Side chain substitutions in a nanobody against beta-microseminoprotein

The target is beta-microseminoprotein from Archosauria.

Target sequence: MKTFLACLLVLSVSVTASNASCYVLPLNPVKRGDEIIGSYDMKGEPHEFNSQWKTEDCLECSCSKFGISCCTTYARPVNFDEEKCVSIFNNTACAYEVVEKADHSKTCEVHEWVG

Starting nanobody, numbered sequentially like the target: EVQLVESGGGLVQPGGSLRLSCAASGRISSVLAEAWYRQAPGKGRELVAGISSDGSTYYADSVKGRFTISRDNAKNTLYLQMNSLRPEDTAVYYCAAVVREDTDDDNYIGPPGPYWGQGTLVTVSS

Predicted starting complex, target first:
Amino acid sequence: MKTFLACLLVLSVSVTASNASCYVLPLNPVKRGDEIIGSYDMKGEPHEFNSQWKTEDCLECSCSKFGISCCTTYARPVNFDEEKCVSIFNNTACAYEVVEKADHSKTCEVHEWVG
Amino acid sequence: EVQLVESGGGLVQPGGSLRLSCAASGRISSVLAEAWYRQAPGKGRELVAGISSDGSTYYADSVKGRFTISRDNAKNTLYLQMNSLRPEDTAVYYCAAVVREDTDDDNYIGPPGPYWGQGTLVTVSS
Repeated sequence: MKTFLACLLVLSVSVTASNASCYVLPLNPVKRGDEIIGSYDMKGEPHEFNSQWKTEDCLECSCSKFGISCCTTYARPVNFDEEKCVSIFNNTACAYEVVEKADHSKTCEVHEWVG
Repeated sequence: EVQLVESGGGLVQPGGSLRLSCAASGRISSVLAEAWYRQAPGKGRELVAGISSDGSTYYADSVKGRFTISRDNAKNTLYLQMNSLRPEDTAVYYCAAVVREDTDDDNYIGPPGPYWGQGTLVTVSS
């Protein structure tokens, strides 16, 4: 009874965390002889089980027997002056930057971030 | 919302050819990676071919030299040209894409993917 209630609370937190940008790729077996040792990613690169890496697209990924799980490493701005400002993804910094449309060297205040 | 729709599947004789298409729609600022997967009856979904944002391609060993992945950026469409088809190529083929969503709008929702199509059946049989 109490264990099922705790599971429901965890599921509620997981639903709240579904605003995190994560996905799972099916296991695509990498073999060494007869043994499956990891998975290929969508770009065809092999990854061994229990490895973690960061992609050039600012995703943090891990490989397990269930496949490859990847999540964004950045938060998204959701509350700023959209008439004067624009959000731009900086791939080098792995972050959104919110700047003035008229002058991208000037930053804007962001009141809320989600991730 | 981002949607992927496959087409071009069908019944073909061994040695024949098919071209699959995957049309993408929705608010997409950039495409990070795209791929074709397939799932044969009783098997898991496997990666067949992939293409990254820089144009680099990947092919599973079972399809190298017979299949070609390509993209038409103007039509926002992914293709898989399948030549010299074999009975073991029989499967439901799915396109998949990891995209970065448009960030210039208050409608800021959802994960980057992968988005999946509903699949198109390819049957190779005499």

All structures and binding changes described here are computed predictions, not experimental observations.

The first variant puts histidine in place of Tyr108 and proline in place of Gly113, both in the binder's CDR3, and there is reason to expect weaker binding. In the starting design, Tyr108 rests against target Arg76 and Gly113 grazes target Tyr23. The variant cannot be placed reliably on the target, so its contacts offer no explanation and neither substitution can be singled out. The starting design remains the baseline.

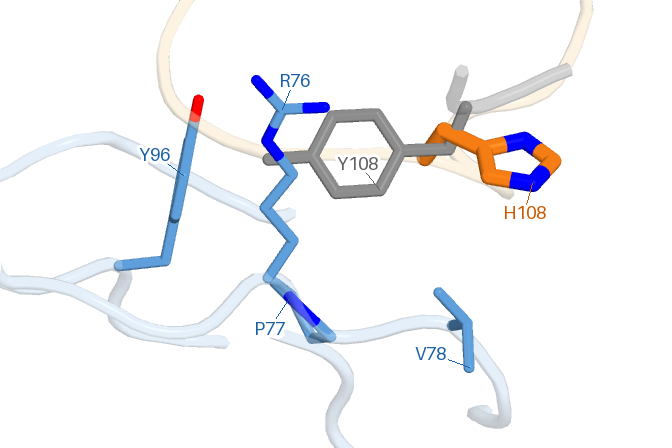
Histidine (orange) in place of Tyr108 (gray), with the variant laid onto the earlier pose beside target Arg76, Pro77, Val78 and Tyr96 (blue). Here and below, any dashes link polar atoms that lie close in one sampled model; some don't hold up in repeat predictions, and the text doesn't count them.

Benchmarked against the baseline, the variant with tyrosine in place of Asp104 in CDR3 ranks higher for predicted binding. The aspartate has no lasting contact, whereas the tyrosine lies against target Phe80 and Glu82, and binder Arg100 picks up target Tyr96. An aromatic ring plausibly suits this patch because it can cover the phenylalanine without bringing negative charge toward the glutamate. This becomes the baseline.

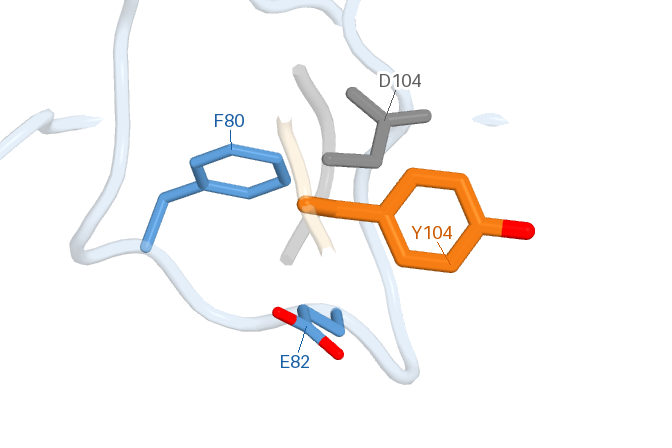
Tyrosine in place of Asp104 near target Phe80 and Glu82, with the old binder laid onto the new pose.

Next the binder is modified with glutamine in place of Tyr104 and leucine in place of Pro114, both in CDR3, and its predicted affinity rises. Gln104 gives up the tyrosine's contacts, while Leu114 meets target Tyr23 and Leu25 as the proline did, perhaps filling that hydrophobic patch better. The binder also repositions: its Tyr108 meets target Arg76, its Pro112 reaches target Leu59, and its Ile109 backbone hydrogen bonds to target Tyr96, although its Ala33 and Arg100 lose some packing. The effects of the substitutions cannot be separated, and both are carried forward.

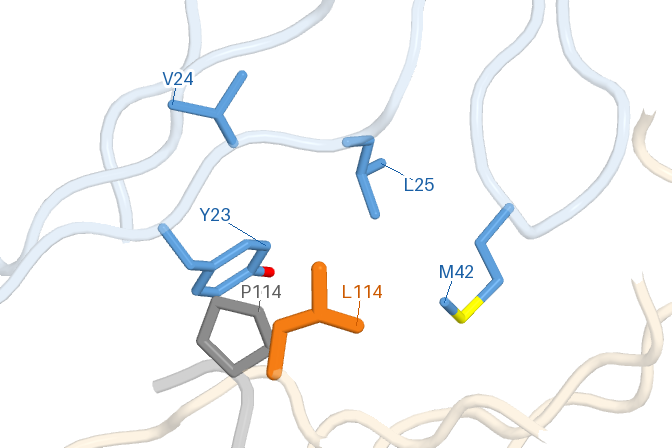
Leucine in place of Pro114, with target Tyr23, Val24, Leu25 and Met42.

In terms of predicted binding, histidine in place of Arg100 in CDR3 makes the binder inferior to the baseline. Arginine hydrogen bonds to the target at Tyr74 and the backbone of Asp57, while histidine only brushes Tyr74 and is probably too short to bridge them. Binder Pro111 and Pro112 also lose touch with target Ser21 and Leu59, respectively. Arg100 stays.

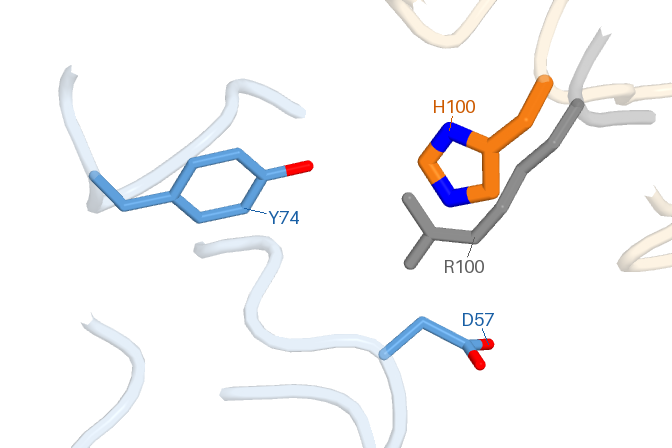
Histidine in place of Arg100, with target Asp57 and Tyr74.

The binder with valine in place of Leu114 is predicted to underperform the baseline. Leucine spans target Tyr23 and Leu25, but valine reaches only Tyr23. Elsewhere, binder Leu47 gains target Asn28 and binder Pro111 loses target Ser21. Since leucine and valine are both hydrophobic, the likely difference is reach, and Leu114 is kept.

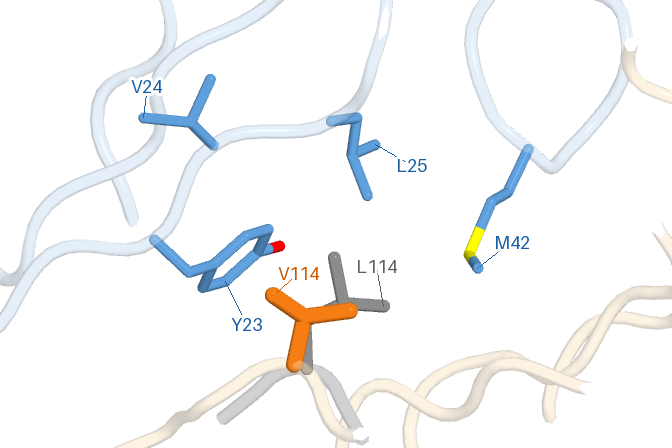
Valine in place of Leu114, with target Tyr23, Val24, Leu25 and Met42.

The variant with tyrosine in place of Glu34 in CDR1 is expected to bind less avidly than the baseline. The glutamate only skims target Met42, and the tyrosine finds no consistent partner, although binder Tyr108 gains a hydrogen bond to target Arg76. These contacts do not explain the decline. Glu34 is retained.

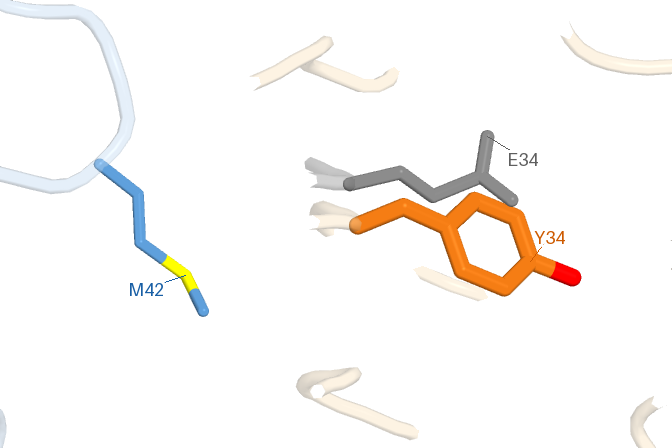
Tyrosine in place of Glu34, with target Met42.

There is reason to expect that leucine in place of Gly50 in CDR2 makes binding much weaker. The glycine sits just within reach of target Met42, and the variant has no dependable binding arrangement to inspect. One possibility is that glycine's lack of a side chain leaves room for the methionine, which leucine would crowd out. The baseline is unchanged.

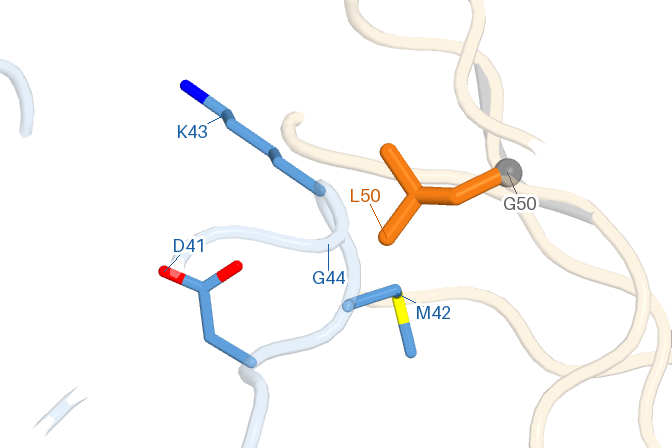
Leucine in place of Gly50, with the variant laid onto the earlier pose beside target Asp41, Met42, Lys43 and Gly44.

Compared with the baseline, the variant with serine in place of Ala33 in CDR1 and proline in place of Ile109 in CDR3 ranks far lower for predicted binding. Ser33 still touches target Met42. Pro109 keeps the backbone hydrogen bond to target Tyr96 but loses the isoleucine's packing against target Phe89. The pose moves too, separating binder Tyr108 from target Arg76. Lost hydrophobic contact and a stiffened loop could account for this, though the serine may contribute. Neither substitution is kept.

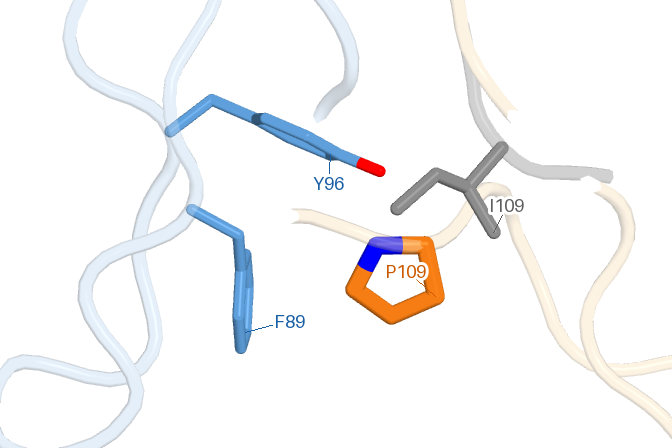
Proline in place of Ile109, with target Phe89 and Tyr96.

When the binder is modified with asparagine in place of Pro112 in CDR3, its computed affinity falls sharply. The proline ring nestles among target Tyr23, Leu59 and Thr72, whereas asparagine makes only glancing contact with target Ser21, Thr72 and Tyr74. Binder Arg100 also loses its hydrogen bond to target Tyr74, and binder Pro111 leaves target Ser21. A flexible, polar residue seems a poor match for this largely nonpolar spot, and Pro112 stays.

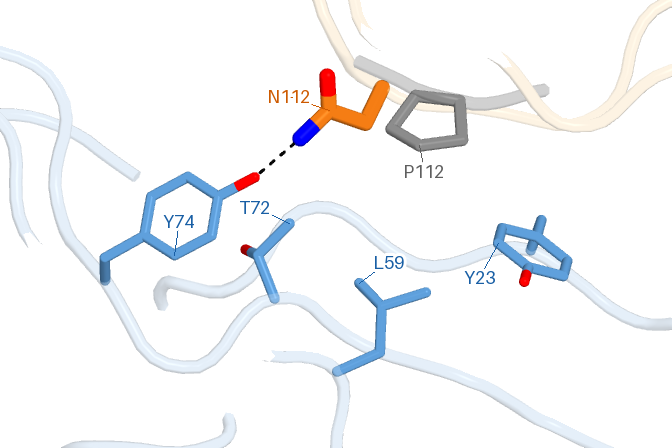
Asparagine in place of Pro112, with target Tyr23, Leu59, Thr72 and Tyr74.

As far as modelled binding goes, proline in place of Ala33 leaves the binder inferior to the baseline. Alanine touches target Met42, but proline has no stable contact and the binder settles differently. Its Val98 loses Met42, its Leu32 loses target Asp57, and its Arg100 trades the hydrogen bond to that aspartate's backbone for simple packing. New contacts from binder Tyr37 to Met42 and binder Tyr58 to target Asn28 apparently do not compensate. Proline may distort CDR1, and it is not adopted.

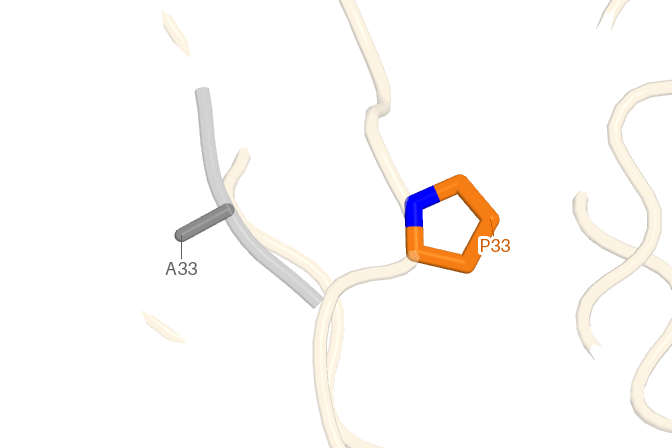
Proline in place of Ala33, with the old binder laid onto the new pose and no target residue near enough to draw.

The binder with threonine in place of Tyr58 in CDR2 is predicted to fall short of the baseline. Either residue lies against target Lys43 and Gly44, so the contacts alone do not explain the result. A broad ring may simply cover the lysine's aliphatic chain and the neighbouring backbone more fully. Tyr58 is kept.

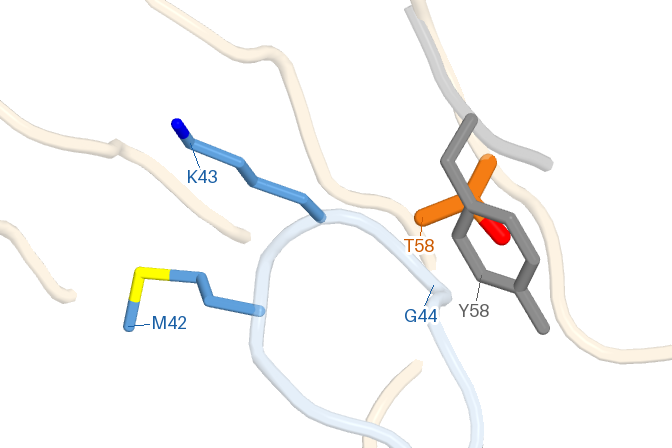
Threonine in place of Tyr58, with target Met42, Lys43 and Gly44.

The variant with histidine in place of Pro111 in CDR3 is expected to bind more avidly than the baseline. Histidine preserves the packing against target Ser21 and adds a hydrogen bond to it, which proline's side chain cannot make. Binder Tyr108 also gains target Pro77, but that happens in the lower-ranked His100 variant as well, so the bond to the serine is the likelier explanation. His111 joins the baseline.

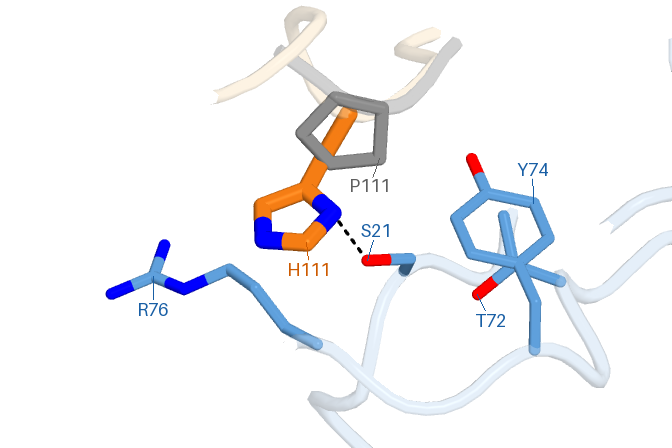
Histidine in place of Pro111, with target Ser21, Thr72, Tyr74 and Arg76.

With glycine in place of Arg100, there is reason to expect far weaker binding. The hydrogen bonds to the target's Tyr74 and Asp57 backbone disappear, and binder Asn107 loses its packing and hydrogen bonding with target Ser87. Binder Glu101 picks up target Tyr74 and Tyr96, seemingly without making up the loss. Together with the histidine result at this position, this suggests that a long hydrogen bond donor is needed. Arg100 again stays.

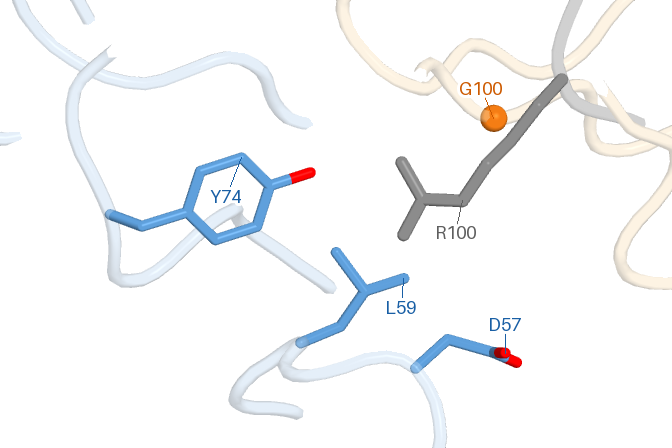
Glycine in place of Arg100, with target Asp57, Leu59 and Tyr74.

Benchmarked against the baseline, the variant with glutamate in place of Leu32 in CDR1 and leucine in place of Pro112 ranks far lower for computed binding. Leu32 rests against target Asp57, while Glu32 forms a salt bridge with target Lys43 but brings its negative charge close to target Glu56 and Asp57. Leu112 keeps target Leu59 and loses target Tyr23 and Thr72, and binder Asn107 loses part of its hold on target Ser87. Charge repulsion, poorer fit or both could be responsible. Both substitutions are dropped.

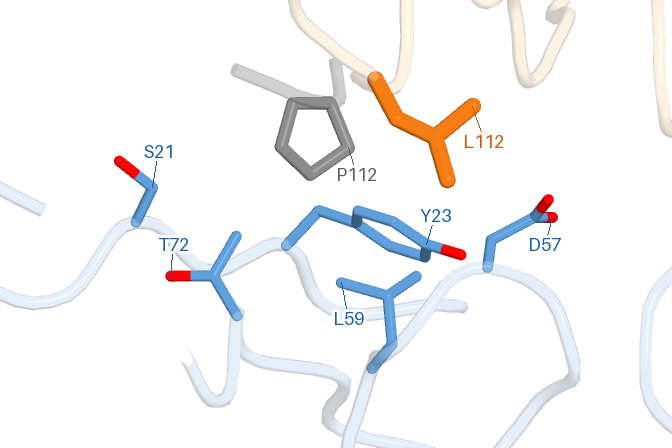
Leucine in place of Pro112, with target Ser21, Tyr23, Asp57, Leu59 and Thr72.

The binder is then modified with threonine in place of Val98 in CDR3, and its predicted affinity drops steeply. Valine sits against target Tyr23 and Met42. No trustworthy pose emerges for the variant, so any explanation is tentative. Threonine has nearly the same shape but swaps a methyl for a hydroxyl, which may be costly to bury among nonpolar groups. Val98 is retained.

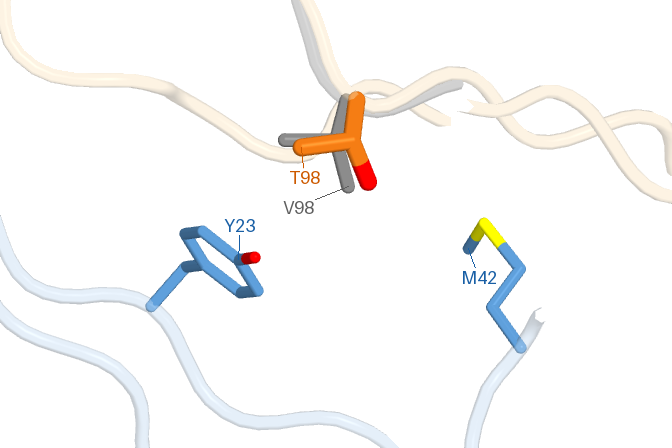
Threonine in place of Val98, with the variant laid onto the earlier pose beside target Tyr23 and Met42.

In terms of predicted binding, histidine in place of Pro112 makes the binder far inferior to the baseline. The proline's fit against target Tyr23, Leu59 and Thr72 gives way to faint contact with target Ser21 and Cys22. The binder moves, and its Asn107 lets go of target Ser87 while its Arg100 and Thr103 meet target Phe89 and Arg76, respectively. As with asparagine and leucine here, losing proline's compact shape and backbone constraint is a plausible cause. The baseline stands.

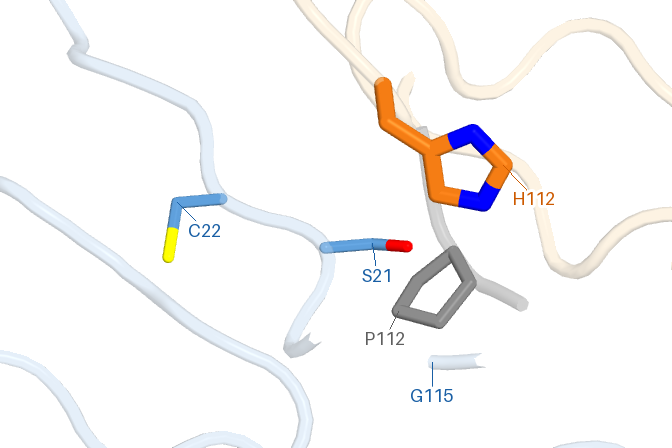
Histidine in place of Pro112 near target Ser21, Cys22 and Gly115, with the old binder laid onto the new pose.

The binder with leucine in place of Ala33 and proline in place of Tyr108 is predicted to underperform the baseline by a wide margin. Leu33 keeps target Met42 and adds target Lys43. Tyr108 lies against target Arg76, Pro77 and Tyr96 and hydrogen bonds to the Pro77 backbone, all of which proline forfeits. Binder Asn107 also detaches from target Ser87, although binder Gly110 and His111 gain target Tyr96 and Arg76, respectively. The contacts cast suspicion on the lost tyrosine, but neither substitution is tested alone, and neither is kept.

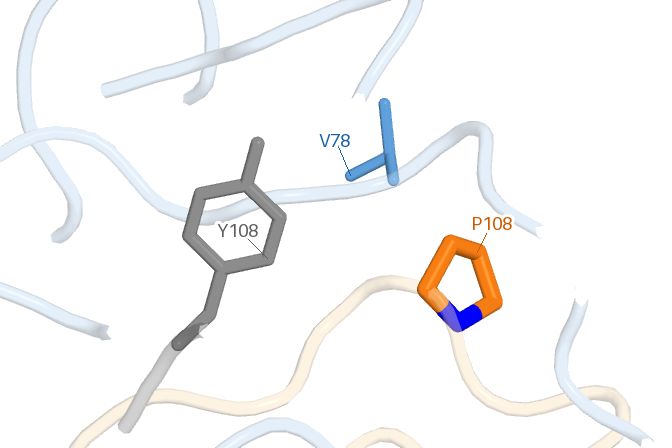
Proline in place of Tyr108 near target Val78, with the old binder laid onto the new pose.

The best design overall carries glutamine in place of Asp104, histidine in place of Pro111 and leucine in place of Pro114. It is predicted to bind far better than the starting nanobody, and its interface is modelled with confidence.

Final sequence: EVQLVESGGGLVQPGGSLRLSCAASGRISSVLAEAWYRQAPGKGRELVAGISSDGSTYYADSVKGRFTISRDNAKNTLYLQMNSLRPEDTAVYYCAAVVREDTQDDNYIGHPGLYWGQGTLVTVSS

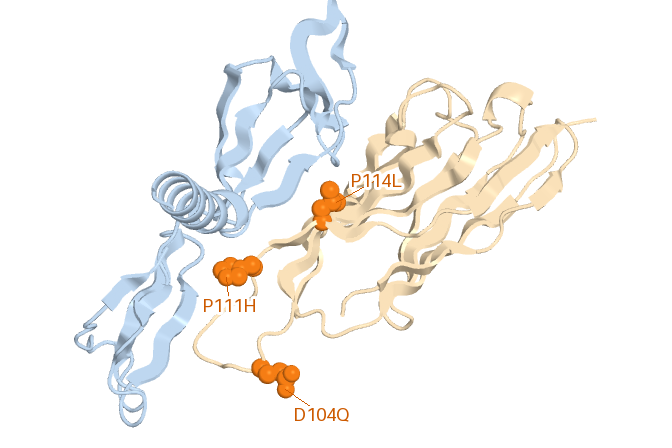
The whole final complex, with the target in pale blue, the binder in pale orange and the side chains that differ from the start as orange spheres.

The predictions favor a binder that surrounds target Tyr23 with well-fitted nonpolar side chains: valine at 98, which also meets target Met42, proline at 112 against target Leu59 and Thr72, and leucine at 114, long enough to reach target Leu25. Along the target's Met42 to Gly44 stretch, they favor small residues at binder positions 33 and 50 and an aromatic ring at 58.

Around that core, they favor hydrogen bonding groups with suitable reach: binder Arg100 for the target's Tyr74 and Asp57 backbone, and binder His111 for target Ser21. Binder Asn107, Tyr108 and Ile109 extend the interface over target Ser87, Arg76, Pro77, Phe89 and Tyr96 through packing and hydrogen bonds involving the backbone. Position 104 needs no direct contact in the final design.

The predictions argue against shortening binder residues 58, 100 or 114, adding polarity at 98, adding bulk at 34 or 50, putting proline at 33, or replacing Pro112. Proline at 108 or 109 and an acidic residue at 32 also look unfavorable, though that evidence comes only from paired substitutions.